User: The target is a cyclophilin TM1367-like domain-containing protein from the Asgard group.

Target sequence: MQEHAMVDLSDTDIRLEFAFEGDVVLQGTINRIHGPLIVEDITARLPIEARAAYLDGEMKITLDISRGNAKPTSDVKRGDIAYMPLGDSLCIYLKDTHPFSRVNVLGRVTSDDSILDALVSVKRGGRVSIRRADE

Starting nanobody: QVQLQESGGGLVQAGGSLRLSCAASGFTFLYSRMGWYRQAPGKEREFVAWITSDGYTKYADSVKGRFTISRDNAKNTVYLQMNSLKPEDTAVYYCARRVFRGGRFYNYWGQGTQVTVSS

Co-folded model of the target and the binder:
Amino acid sequence: MQEHAMVDLSDTDIRLEFAFEGDVVLQGTINRIHGPLIVEDITARLPIEARAAYLDGEMKITLDISRGNAKPTSDVKRGDIAYMPLGDSLCIYLKDTHPFSRVNVLGRVTSDDSILDALVSVKRGGRVSIRRADE
Amino acid sequence: QVQLQESGGGLVQAGGSLRLSCAASGFTFLYSRMGWYRQAPGKEREFVAWITSDGYTKYADSVKGRFTISRDNAKNTVYLQMNSLKPEDTAVYYCARRVFRGGRFYNYWGQGTQVTVSS
């Protein structure tokens, strides 16, 4: 890490709020260090209105950034926020798993576990609003 | 249904301290961003501080370093600790629930509590 490029991690974290149908509101952070171009493309489009689909521990939110991999992985942990190029989706994981396609972990959920668990109740195709939580 | 009840206001000397409380009901407090706003006579209501459900805070420049917002999710209560009070802090202080849904902000207000700072 270059000394001149080092920033306060609280300043480089981009705080996101996910407001799902059903009144579930989730907080999380993403950070450019994990995928600068992916994170930049996401943040440039905020606020995002999108559709969400929960299946088997993965909440998938379709984006429109069409970005490739930065630092892809086949393994995710509960609470990871990741970008999956296949399907152009932002994904939130409720369990440790191996996604269908490799993903780029960008950050973490910061809400309590009970709020993360509540995502199982979000209806397939339901709306989600994503915004910067520091605004 | 949403109820926000402020308390803790009063008269205080400049340089003094007060702690405001806001008891909340009628919504899922754990999901909600909570905040404090204030309104001086003849002025528009202005932002003071807010706190997200996971504890991230933001402050107006005029109160940074002097005021601290906090929450107790078990008690459905949000607090504003106000230190080093100045006459310019004199206002009615309102507890607020701020909701972002469907691309829009919605605000729910309490009744307010008067804070008067004398010099």

Expert: All structures and outcomes here are computed predictions, and none has been confirmed by experiment.

User: With each chain numbered sequentially, what does S53→N do in the binder's CDR2?

Expert: It is predicted to boost binding greatly. The starting design has no reliable placement on the target, whereas N53 hydrogen-bonds to the target's V25 backbone and to S111, and rests against I115 in a helix. Asparagine reaches farther than serine, and its amide probably bridges strand and loop better than a short hydroxyl can. This design becomes the reference, the best so far and the basis for the next mutation.

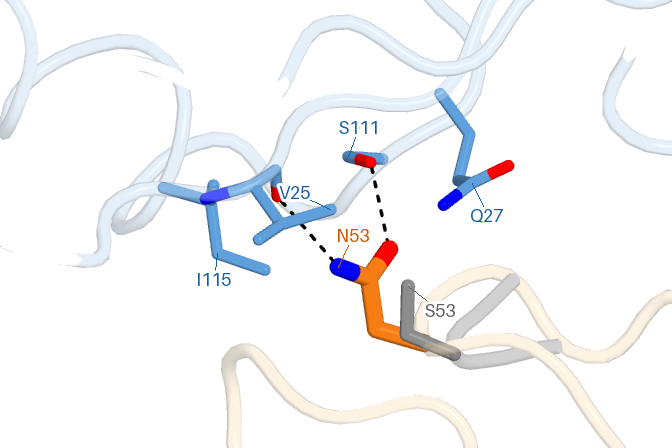
S53→N beside target V25, S111 and I115, with the old side chain gray, the new one orange and target residues blue. Throughout, dashed lines are the polar contacts of just the one model drawn; only those that persist from model to model count as bonds in the text.

User: What about Y31→A in CDR1, N53→S, and F105→Y in CDR3 together?

Expert: Predicted affinity falls sharply. In the reference, binder Y31 lies against target D23, V24 and I115, and binder F105 against target R131. The variant cannot be placed with confidence. Restoring the starting serine could explain that, although this trial doesn't separate the mutations.

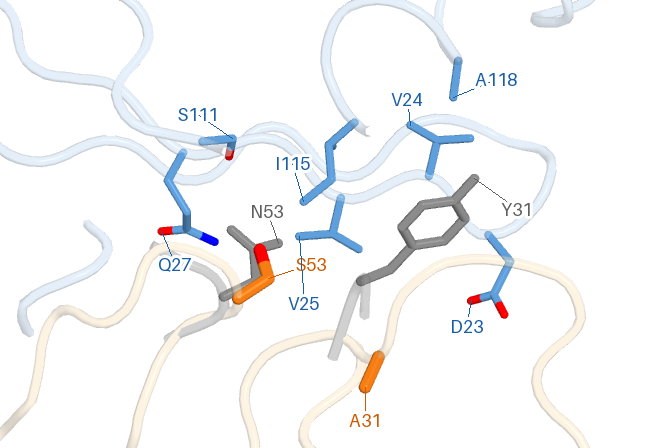
N53→S and Y31→A with target D23, V24, V25, S111 and I115.

User: How does N53→I fare?

Expert: It is far inferior by the score, and no dependable binding mode remains. Isoleucine might suit the target's hydrophobic I115, but its side chain cannot hydrogen-bond to V25 or S111. This suggests that the position needs polar groups as well as size.

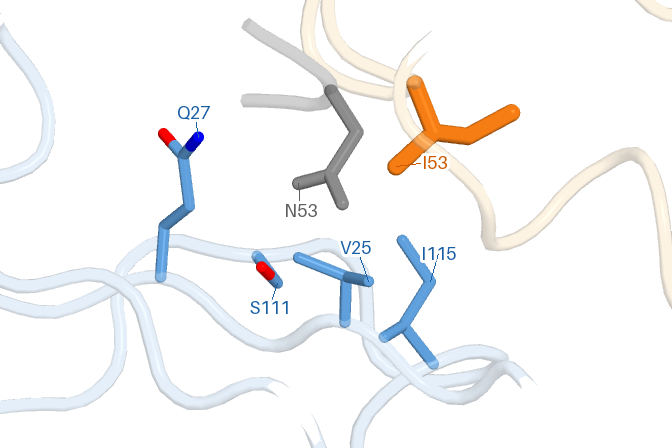
N53→I near target V25, Q27, S111 and I115.

User: And D54→S in CDR2, with R98→Y and F105→I in CDR3?

Expert: This set is expected to reduce affinity greatly, and its placement is uncertain. Binder D54 normally forms a salt bridge with target R15, hydrogen-bonds to T110 and touches Q27. Binder F105 meets target R131, while R98 has no consistent partner. Losing the salt bridge is a plausible cause, but the other mutations may contribute.

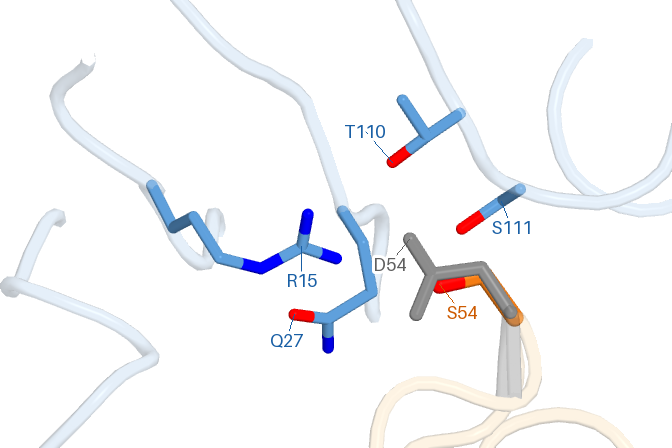
D54→S overlaid on the reference pose, with target R15, Q27 and T110.

User: What happens with L30→F in CDR1?

Expert: Predicted affinity is about unchanged. Leucine touches target I115, and phenylalanine keeps that contact while also reaching D112. Elsewhere, binder W50 gains contact with target E135. The ring seems to fit, but the added contacts bring no clear benefit, so the reference keeps L30.

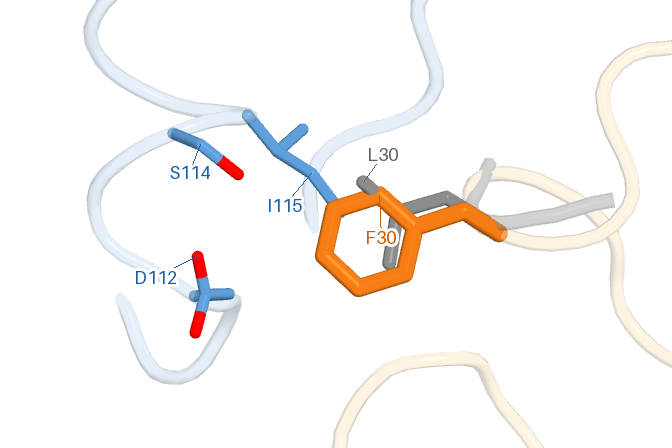
L30→F beside target D112, S114 and I115.

User: What does R33→H do, also in CDR1?

Expert: The variant is predicted to bind much more weakly. Binder R33 forms a salt bridge with target E17 and hydrogen-bonds to the backbone of A133 and E135, despite sitting near the positive R131. With histidine, no convincing complex forms. Being shorter and mostly neutral, it probably cannot link the acidic side chain to the target's tail.

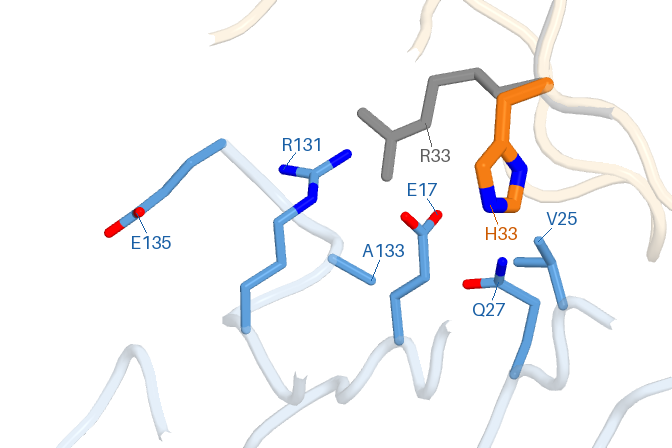
R33→H overlaid on the reference pose, with target E17, R131, A133 and E135.

User: And Y31→A by itself?

Expert: It is predicted to diminish binding. Tyrosine spans target D23 and V24 on a strand and I115 on the helix, whereas alanine reaches only I115. A salt bridge appears between binder R97 and target D23, but apparently doesn't make up for the ring's broad surface. Y31 stays.

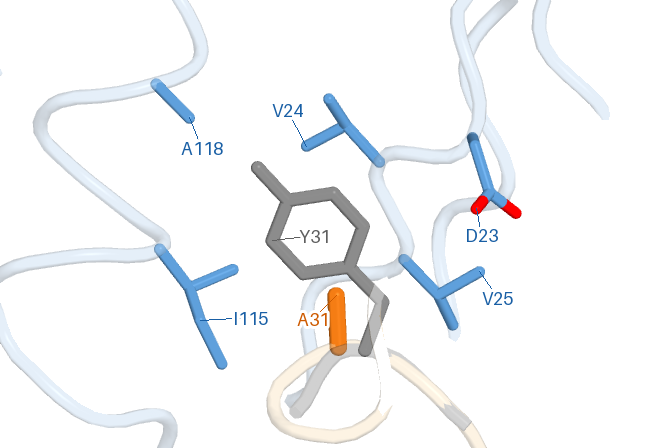
Y31→A with target D23, V24, I115 and A118.

User: What comes of F100→Y, G102→D and F105→Y, all in CDR3?

Expert: Predicted affinity rises substantially, and all three mutations enter the reference. Binder F100 lies against target P47, S129 and R131, while Y100 lies against A19 and S129 and hydrogen-bonds to E49. Binder G102 has a backbone hydrogen bond to target S129, whereas D102 only grazes R127. Either ring at binder position 105 contacts target R131.

Elsewhere, binder Y31 gains target A118, and binder G103 loses a backbone hydrogen bond to target E49. Binder R98 takes over from R33 as the positive charge near target R131 and hydrogen-bonds to the E135 backbone. The Y100 hydroxyl may suit this partly charged strand surface, but no single mutation can be credited.

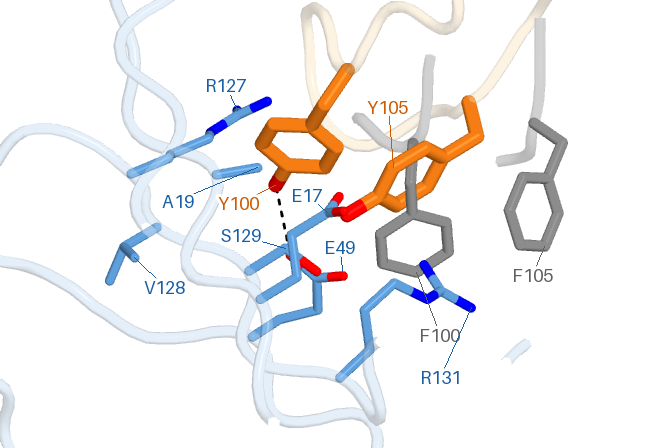
F100→Y and F105→Y with target A19, E49, S129 and R131.

User: How do Y31→D, R33→G and D54→S compare with that reference?

Expert: Together they are far inferior by the score, with no trustworthy placement. They remove the ring covering target V24 and I115, along with the salt bridges to E17 and R15. The new aspartate might also repel target D23. Any of these could contribute.

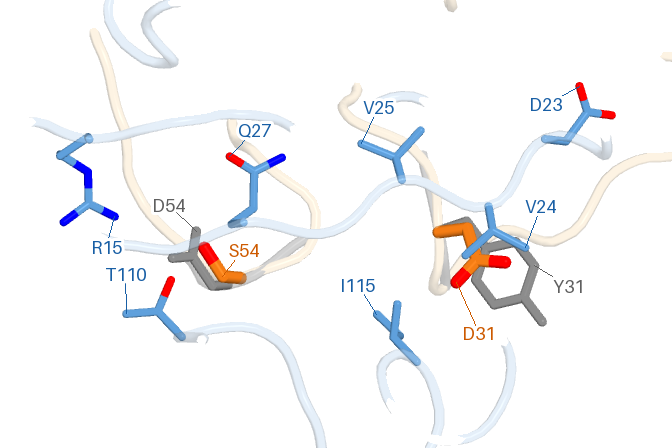
D54→S and Y31→D overlaid on the reference pose, with target R15, D23, T110 and I115.

User: What about D54→I and Y56→F in CDR2, plus R98→L?

Expert: A large fall in affinity is predicted, and the binding mode becomes unclear. Each mutation removes a polar group. Isoleucine cannot reproduce D54's bonds to target R15 and T110, and leucine lacks arginine's hydrogen-bonding side chain for the E135 backbone. Binder Y56, which rests on target R15 and D134, loses its hydroxyl. Any relief from removing a positive charge near target R131 seems outweighed.

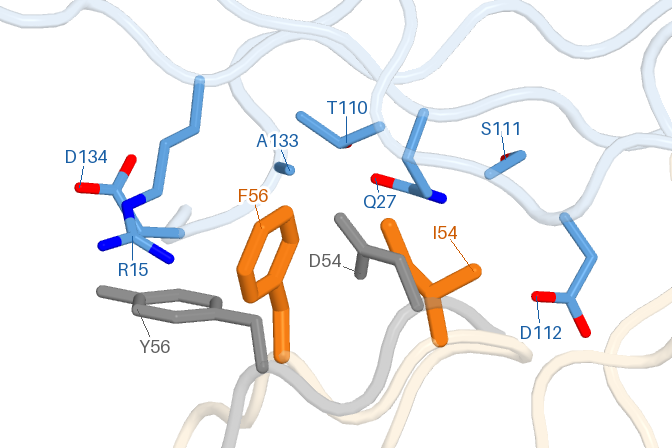
D54→I and Y56→F near target R15, Q27, T110 and D134.

User: And the trial combining R33→V, D54→L and Y100→T?

Expert: It is expected to reduce affinity severely, leaving no reliable arrangement of the chains. Hydrophobic side chains replace the charged partners of target E17 and R15. Threonine keeps a hydroxyl, but is probably too short to reach target E49 as Y100 does. Each mutation's share of the loss is unknown.

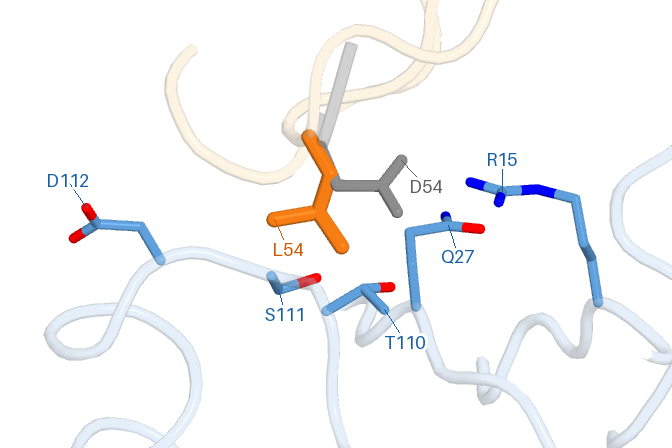
D54→L overlaid on the reference pose, with target R15, Q27 and T110.

User: What do L30→R, N53→S and Y105→F do?

Expert: This variant is predicted to bind far more weakly, though it still has a defined position. Binder residue 30 trades contact with target I115 for a hydrogen bond to S114, and binder F105 touches target A19 and S129 as well as R131. S53, however, only brushes target V25, Q27, S111 and I115, without asparagine's hydrogen bonds.

Binder D54 also loses its packing against target T110, and R98 its bond to the E135 backbone, while binder W50 and Y100 pick up contacts. Given the first trial, the serine is a likely cause, though it isn't isolated here.

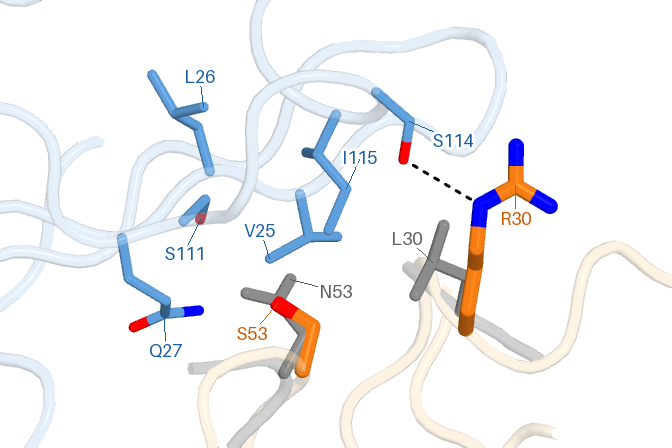
N53→S and L30→R with target V25, S111, S114 and I115.

User: How about N53→S with Y100→I and D102→Y?

Expert: The combination is predicted to diminish binding greatly, and no clear placement emerges. It gives up the amide that bonds to target V25 and S111 and the tyrosine that bonds to E49. Binder D102 has only a glancing contact with target R127, so the contacts say little about a ring there.

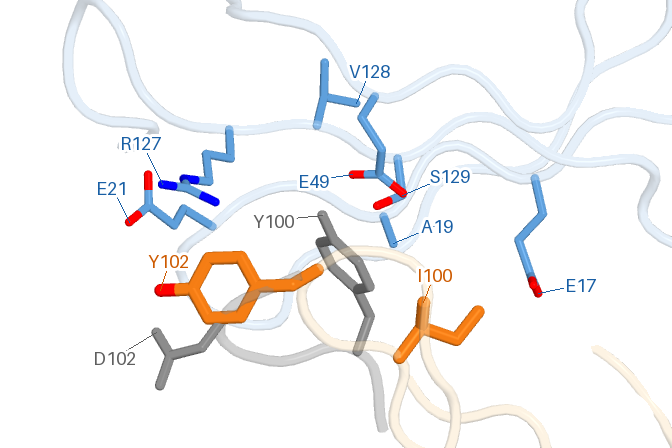
Y100→I and D102→Y beside target A19, E49, R127 and S129.

User: What does D54→Q do alone?

Expert: Predicted affinity falls steeply, and the modelled complex becomes unreliable. Glutamine can still hydrogen-bond, but it is longer than aspartate and has no charge to pair with target R15. Charge, a compact fit beside target Q27 and T110, or both appear to matter.

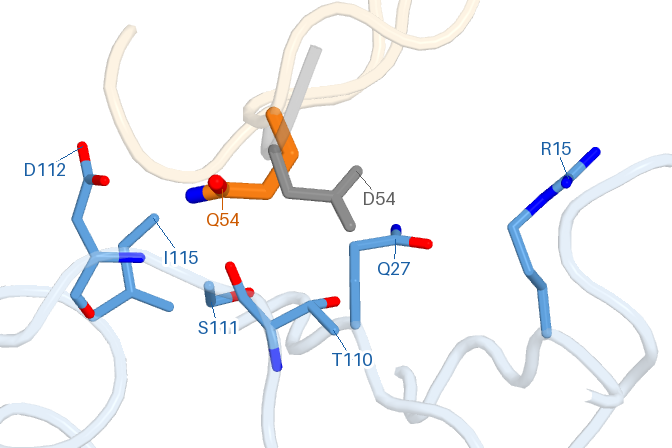
D54→Q near target R15, Q27, T110 and S111.

User: And R33→L?

Expert: It is much inferior by the score, with no convincing placement. Leucine can supply neither the salt bridge to target E17 nor the hydrogen bonds to the A133 and E135 backbone. Taken with the histidine result, this suggests that the site needs arginine's reach and charge.

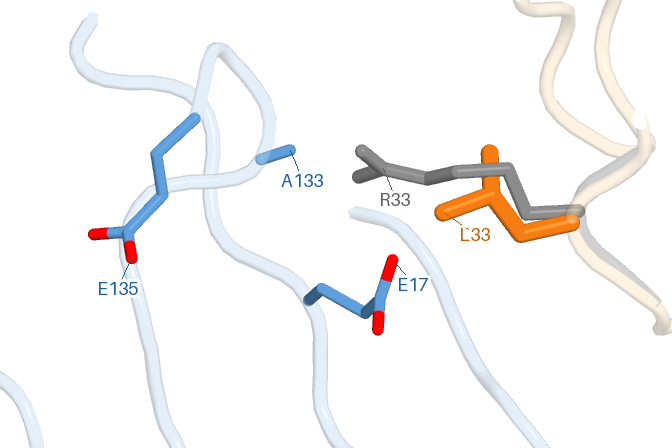
R33→L overlaid on the reference pose, with target E17, A133 and E135.

User: Which design is best overall?

Expert: It is the reference carrying S53→N, F100→Y, G102→D and F105→Y. It is predicted to bind much more tightly than the start, with moderate confidence in the modelled interface.

Final sequence: QVQLQESGGGLVQAGGSLRLSCAASGFTFLYSRMGWYRQAPGKEREFVAWITNDGYTKYADSVKGRFTISRDNAKNTVYLQMNSLKPEDTAVYYCARRVYRDGRYYNYWGQGTQVTVSS

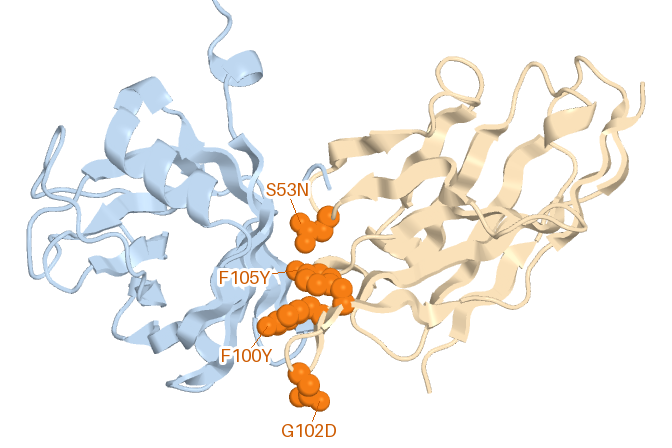
The whole final complex, with the target pale blue, the binder pale orange and side chains that differ from the start as orange spheres.

User: What does this target want from a binder?

Expert: The predictions favor closely matched polar side chains at three binder positions. These are a long, positive arginine at 33 for target E17 and the tail's backbone, an asparagine at 53 bridging target V25 and S111, and a short, negative aspartate at 54 for target R15 and T110.

They also favor aromatic surfaces around these anchors, most clearly binder Y31 across target D23, V24, I115 and A118. In CDR3, Y100 bonding to target E49 and Y105 resting on R131 are supported only as a set with D102. Binder W50, Y56 and K58 meet target D134, and binder R97 and R101 pair with target D23, but their individual value is untested. Binder position 30 accepts leucine or phenylalanine.

The predictions argue against shrinking Y31 to alanine, or putting hydrophobic residues at binder positions 33, 53 and 54, though at 54 that evidence comes only from combinations. Even the polar alternatives H33, S53 and Q54 are expected to reduce affinity greatly, so the length, charge and hydrogen-bonding pattern of these anchors all seem worth preserving.